User: The target is the DUF2634 domain-containing protein from Harryflintia acetispora.

Target sequence: MDSKLKNGDHARDARGLSIPLDADGLLIQNAMIRLMVKKGSFPLNRELGSLLWRLPRDTAGANALVSGYVQEALGPLRGVQVDGASCAYAGDRLTVHVSLTLRESKKTVELGVAL

Starting minibinder: MSNKSKEELIAELRELIAEIERKIAKSDTTSPTIELHVLIVAFELETQGEKLSKKTLEKMIKFIKKLLKEV

Expert: All structures and binding changes here are computed predictions, and none has been confirmed by measurement.

User: Quick sanity check on binder Lys59 to Glu: gain, loss, or wash?

Expert: A predicted loss. Lys59, on helix 3, only grazes target Leu44, as does Glu. The binder shifts, but that faint contact doesn't explain the drop. The starting design remains the parent.

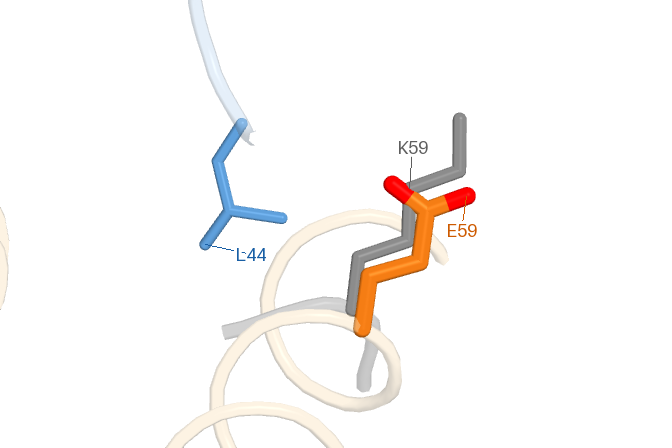
Lys59 to Glu beside target Leu44, with the old side chain gray, the new one orange and target residues blue. Here and below, any dashes link polar atoms that lie close in one sampled model; the description keeps to bonds found in a majority of the models.

User: Assume Glu21 to Gln were introduced. Is binding predicted to drop?

Expert: Yes, it's predicted to drop. Glu21, on helix 1, forms a salt bridge with target Arg12. Gln is similar in size but neutral, and this design has no reliable placement, so the charge may help position the starting binder.

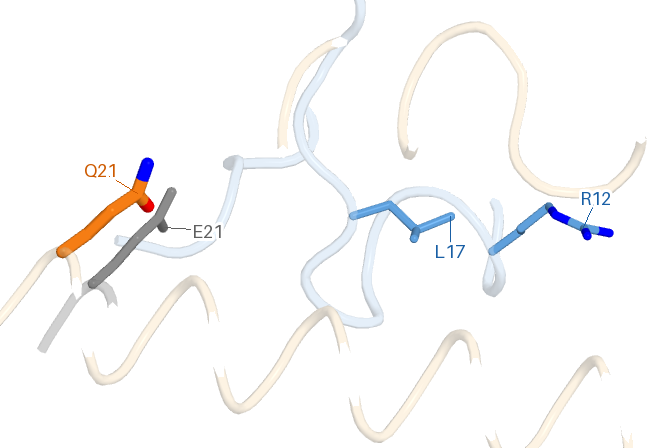
Glu21 to Gln, with target Arg12 and Leu17.

User: I'm worried Glu46 to Leu might wreck binding. Should I be?

Expert: Yes, predicted binding is far worse. Glu46, on helix 2, brushes target Leu17 and Ile19. Leu might seem suited to those hydrophobic neighbors, yet no dependable binding position emerges, leaving the cause unclear.

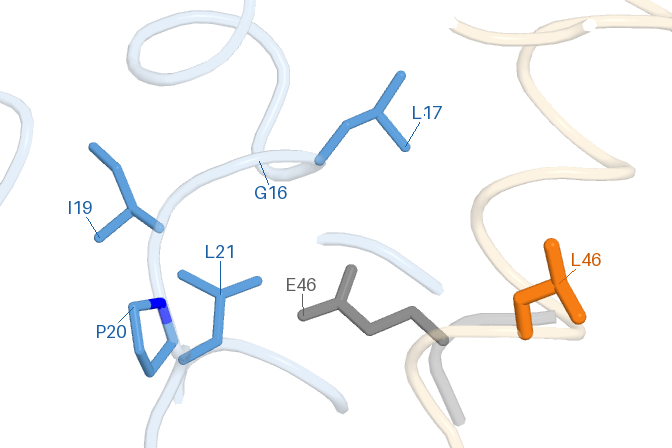
Glu46 to Leu, laid onto the parent's pose, with target Leu17, Ile19 and their neighbors.

User: Val41 to Leu with Phe63 to Val: gain, loss, or wash?

Expert: A large predicted loss. Binder Val41 rests against target Phe42, while binder Phe63 covers the target's Phe42, Pro43 and Leu44 loop. With both replaced, the placement becomes uncertain. Losing the broad ring or crowding the loop with Leu could each be responsible.

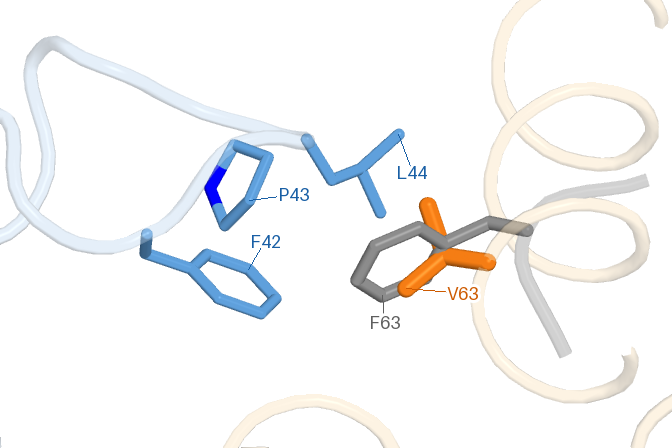
Phe63 to Val, with target Phe42, Pro43 and Leu44.

User: Assume Glu35 to Lys and Glu46 to His go in together. Does predicted binding drop?

Expert: No, it's predicted to rise greatly. His46 packs against target Ile19, which Glu only skimmed, and the binder repositions. Neither Glu nor Lys at 35 has a lasting target contact. A flat, partly polar ring may suit the Ile19 surface, but the pair also makes the binder less negative, so the credit can't be divided. This design becomes the parent.

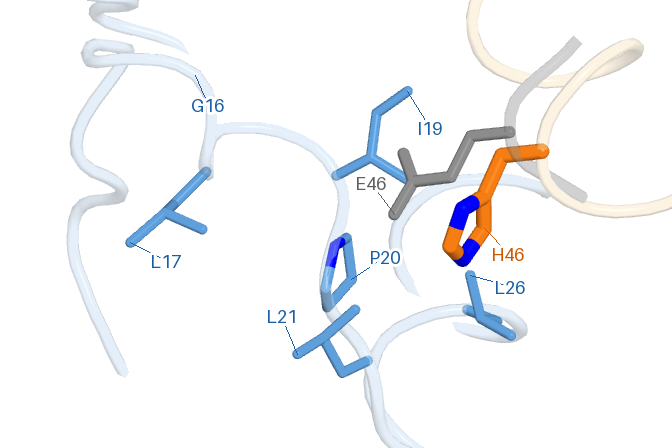
Glu46 to His, with target Leu17, Ile19 and Leu26 among the residues drawn.

User: I'm worried about Leu39 to Gln plus Phe43 to Met. Should I be?

Expert: Yes, binding is predicted to worsen sharply. Binder Leu39 and Phe43 both lean on target Ile33. Polar Gln only skims it and target Gln29, while Met keeps target Leu26, Gln29 and Asn30 but misses Ile33. Binder His46 picks up target Leu26, yet uncovering Ile33 plausibly costs more.

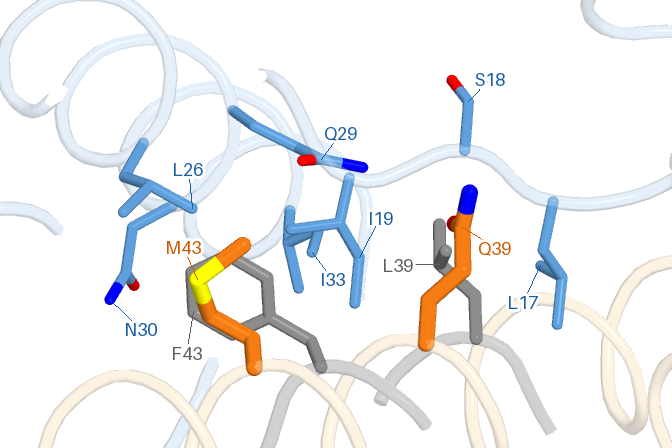
Leu39 to Gln and Phe43 to Met, with target Leu26, Gln29, Asn30, Ile33 and nearby residues.

User: Quick check on Leu36 to Tyr with Ile40 to Pro: gain, loss, or wash?

Expert: A heavy predicted loss. Tyr36 keeps Leu's contact with target Met36. Ile40 sits among target Ile33, Val37, Phe42 and Leu48, and Pro no longer reaches Leu48. The binder moves: its His37 and Phe63 leave target Phe42, and its Glu44 and Thr56 meet target Leu44 as Phe63 lets go. Proline lacks a backbone NH and may distort helix 2, though Tyr could contribute too.

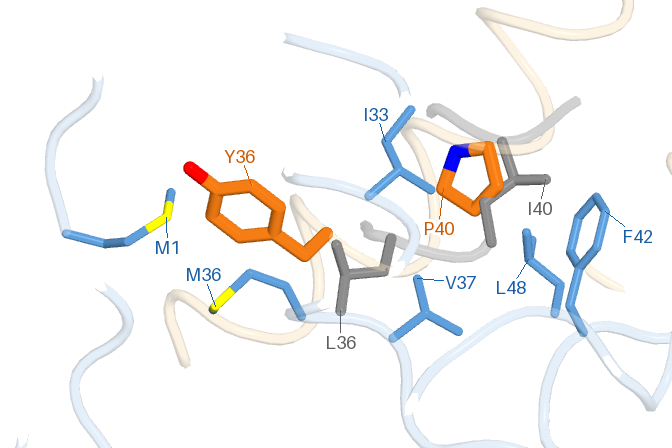
Leu36 to Tyr and Ile40 to Pro, with target Ile33, Met36, Val37, Phe42 and Leu48 among those drawn.

User: Suppose His37 to Thr were introduced. Is binding predicted to drop?

Expert: Yes, a steep drop is predicted. His37, on helix 2, lies against target Phe42, and with Thr the binder has no well-defined position. The short side chain probably can't replace the ring's contact with that aromatic surface.

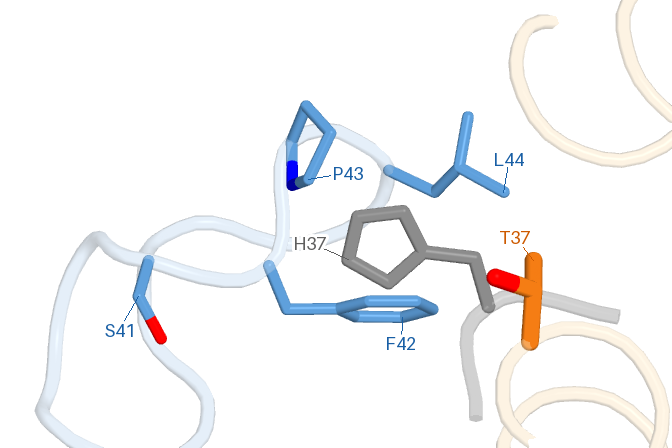
His37 to Thr, with target Ser41, Phe42, Pro43 and Leu44.

User: Should I worry that Phe43 to Tyr with His46 to Trp might wreck binding?

Expert: Yes, it's predicted to be far weaker. Tyr keeps Phe's contacts, reaches target Ile19, and hydrogen bonds to target Asn30 and the Leu26 backbone. Trp keeps target Ile19 and adds Leu17. These extra contacts don't explain a loss, but the binder shifts, perhaps to accommodate larger rings a helical turn apart.

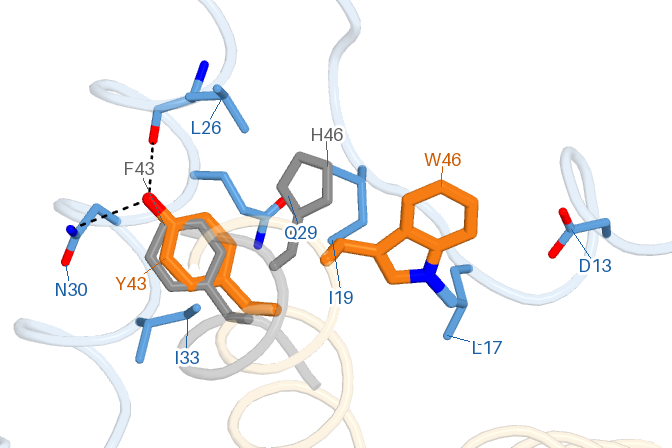
Phe43 to Tyr and His46 to Trp, with target Leu17, Ile19, Leu26, Asn30 and nearby residues.

User: Ile40 to Asp plus Phe63 to Met: gain, loss, or wash?

Expert: A large predicted loss, with no trustworthy placement. Asp would put a charge into the hydrophobic patch Ile40 fills, where shedding water is costly. Met removes the ring lying on target Phe42, Pro43 and Leu44. Either could do damage.

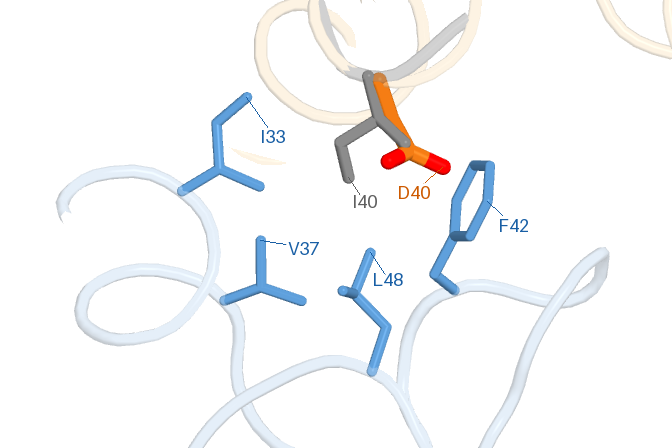
Ile40 to Asp, laid onto the parent's pose, with target Ile33, Val37, Phe42 and Leu48.

User: Assume Phe63 to Tyr alone. Is binding predicted to drop?

Expert: No, it's predicted to rise. Tyr covers target Phe42, Pro43 and Leu44 just as Phe does. Its hydroxyl may suit a partly exposed spot, though the unchanged contacts don't establish why. Tyr63 is carried into the new parent.

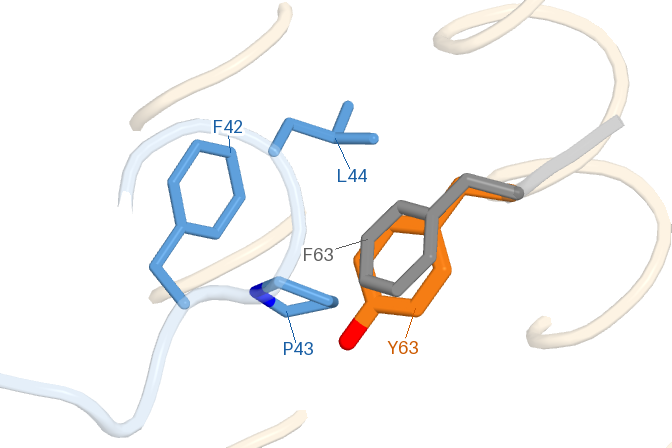
Phe63 to Tyr, with target Phe42, Pro43 and Leu44.

User: I'm worried about Glu21 to Met with Phe43 to Leu. Should I be?

Expert: Yes, predicted binding worsens. In this parent Glu21 rests on target Leu17, as does Met. Leu43 keeps target Asn30 but loses Leu26, Gln29 and Ile33. The binder shifts, bringing its Ile24 onto target Leu17 and its His46 onto target Leu26. The missing ring is a likely cause, though the lost charge may matter too.

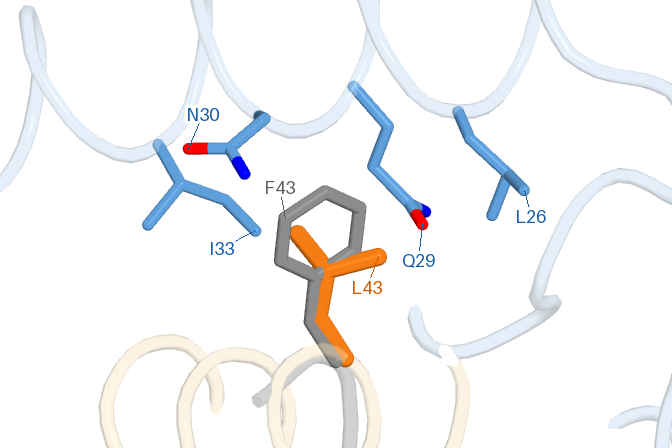
Phe43 to Leu, with target Leu26, Gln29, Asn30 and Ile33.

User: Sanity check on Ile24 to Gln: gain, loss, or wash?

Expert: A predicted wash. Ile24, on helix 1, only brushes target Arg15, and Gln makes no persistent contact, so there seems little to lose. The parent stays.

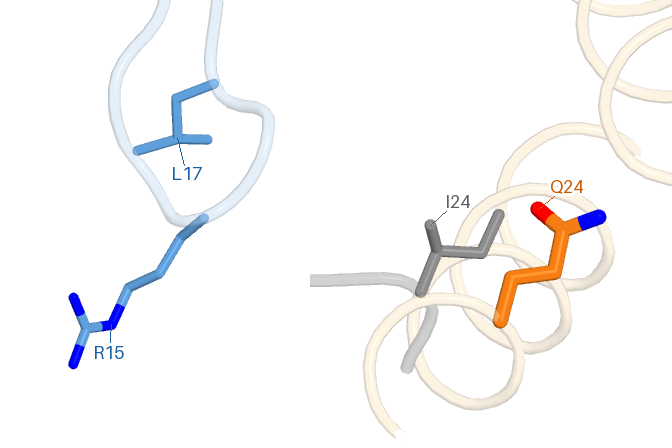
Ile24 to Gln, with target Arg15 and Leu17.

User: Assume Leu39 to Tyr, with Tyr63 back to Phe. Does predicted binding drop?

Expert: Yes, it's predicted to fall. Tyr39 keeps target Leu17 and Ile33, adds Ser18, Ile19 and Gln29, and hydrogen bonds to the Ser18 backbone. Binder His37 also bonds to the target's Ser41 backbone. However, binder Leu36, Ile40 and Met60 lose target Met36, Val37 and Leu44, respectively. Phe63 keeps its loop contacts but undoes an earlier gain, so Tyr39 can't be singled out.

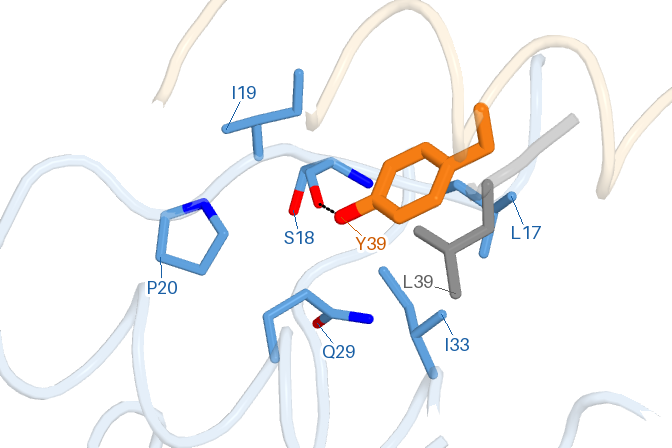
Leu39 to Tyr, with target Leu17, Ser18, Ile19, Pro20, Gln29 and Ile33.

User: Should I worry about Phe43 to Tyr with Lys59 to Arg?

Expert: No, predicted binding stays about level, and the parent stands. Tyr retains Phe's packing and again hydrogen bonds to target Asn30 and the Leu26 backbone. Arg settles against target Leu44, which Lys only grazed. Tyr43 looks tolerable, which casts suspicion on Trp46, or the combination, in the earlier loss.

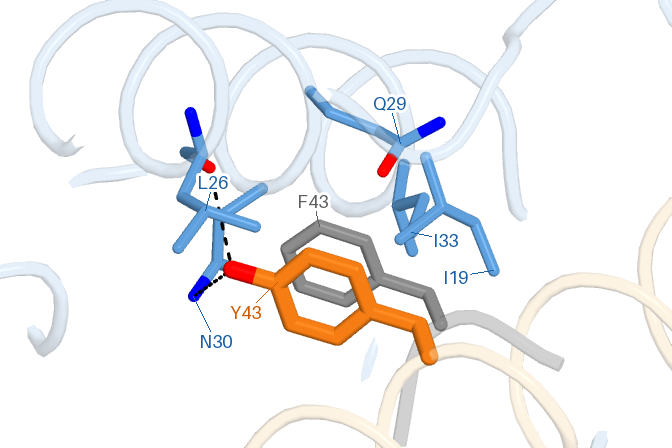
Phe43 to Tyr, with target Ile19, Leu26, Gln29, Asn30 and Ile33.

User: Val41 to Leu with Met60 to Val: gain, loss, or wash?

Expert: A large predicted loss. Position 41 still meets target Phe42 and position 60 still meets target Leu44, but the binder moves and its Leu39 leaves target Leu17. Both replacements stay hydrophobic, so shape probably matters. Both designs with Leu41 fare badly, though neither isolates it.

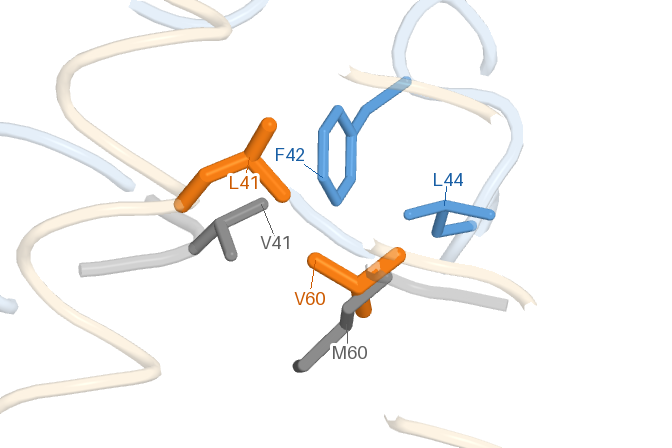
Val41 to Leu and Met60 to Val, with target Phe42 and Leu44.

User: Assume Ile17 to Leu and Glu21 to Asp. Is binding predicted to drop?

Expert: No, it's predicted to stay about level. Binder Ile17 has no steady contact, whereas Leu reaches target Arg15. Asp21 trades Glu's packing on target Leu17 for a salt bridge and backbone hydrogen bond with Arg15, and the binder shifts. Exposed polar contacts compete with water, which may limit their value. Neither replacement is kept.

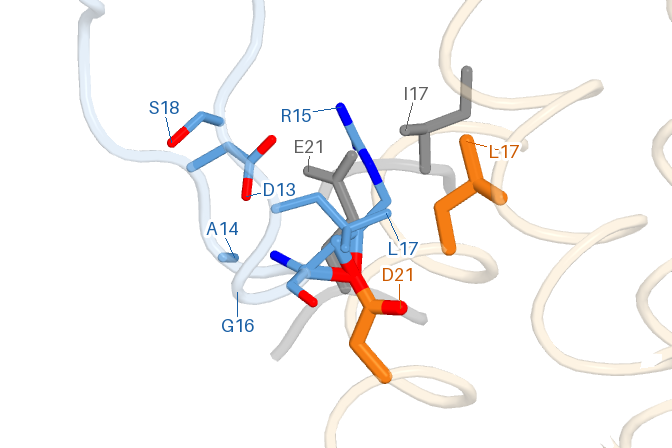
Ile17 to Leu and Glu21 to Asp, with the target stretch from Asp13 to Ser18, including Arg15.

User: I'm worried Thr33 to Glu with Phe43 to His might wreck binding. Should I be?

Expert: No, binding is predicted to improve. Thr33 has no stable contact, and Glu just brushes target Ser41. His43 preserves Phe's packing on target Leu26, Gln29, Asn30 and Ile33, and adds a hydrogen bond to Gln29. The binder shifts, and its His46 gains target Leu26. A polar ring plausibly suits this mix of amides and hydrophobic side chains, though Glu33 may share the credit. Both are kept.

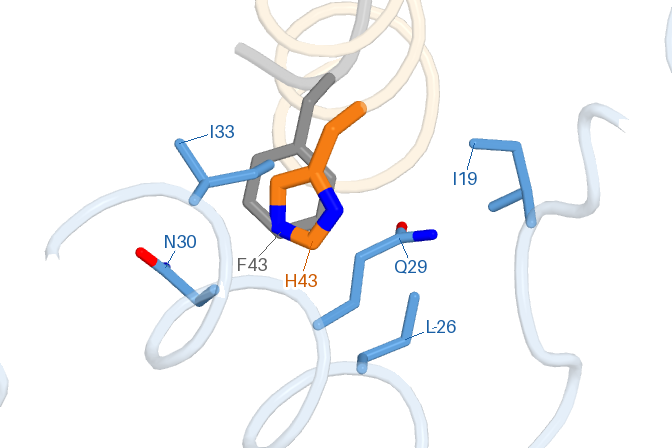
Phe43 to His, with target Ile19, Leu26, Gln29, Asn30 and Ile33.

User: Which design is best overall?

Expert: That one, which carries Thr33 to Glu, Glu35 to Lys, Phe43 to His, Glu46 to His and Phe63 to Tyr. It has a confidently modelled interface and is predicted to bind far better than the start.

Final sequence: MSNKSKEELIAELRELIAEIERKIAKSDTTSPEIKLHVLIVAHELHTQGEKLSKKTLEKMIKYIKKLLKEV

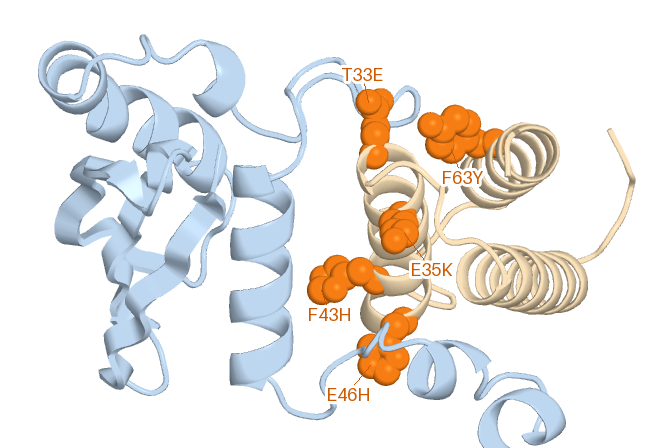
The final complex, with the target pale blue, the binder pale orange and side chains that differ from the start as orange spheres.

User: What does this target want from a binder?

Expert: The predictions favor a hydrophobic center on helix 2, flanked by rings. Binder Ile40 fills the patch formed by target Ile33, Val37, Phe42 and Leu48, supported by binder Leu36, Leu39 and Val41. Around the target's Phe42 to Leu44 loop, they favor His37, Met60 and Tyr63, with Tyr preferred to Phe.

Binder position 43 appears to need a ring spanning target Leu26, Gln29, Asn30 and Ile33, and the best design pairs His there with His46 against target Ile19 and Leu26. On helix 1, an acid at 21 looks safest, while 24 tolerates Gln.

The predictions argue against Thr37, Leu46, Gln21 and Glu59, each unfavorable alone. From paired replacements, they also discourage proline or charge at 40, losing the ring at 43 or 63, Trp at 46, and reshaping 41 and 60. Added contacts do not reliably improve predicted binding.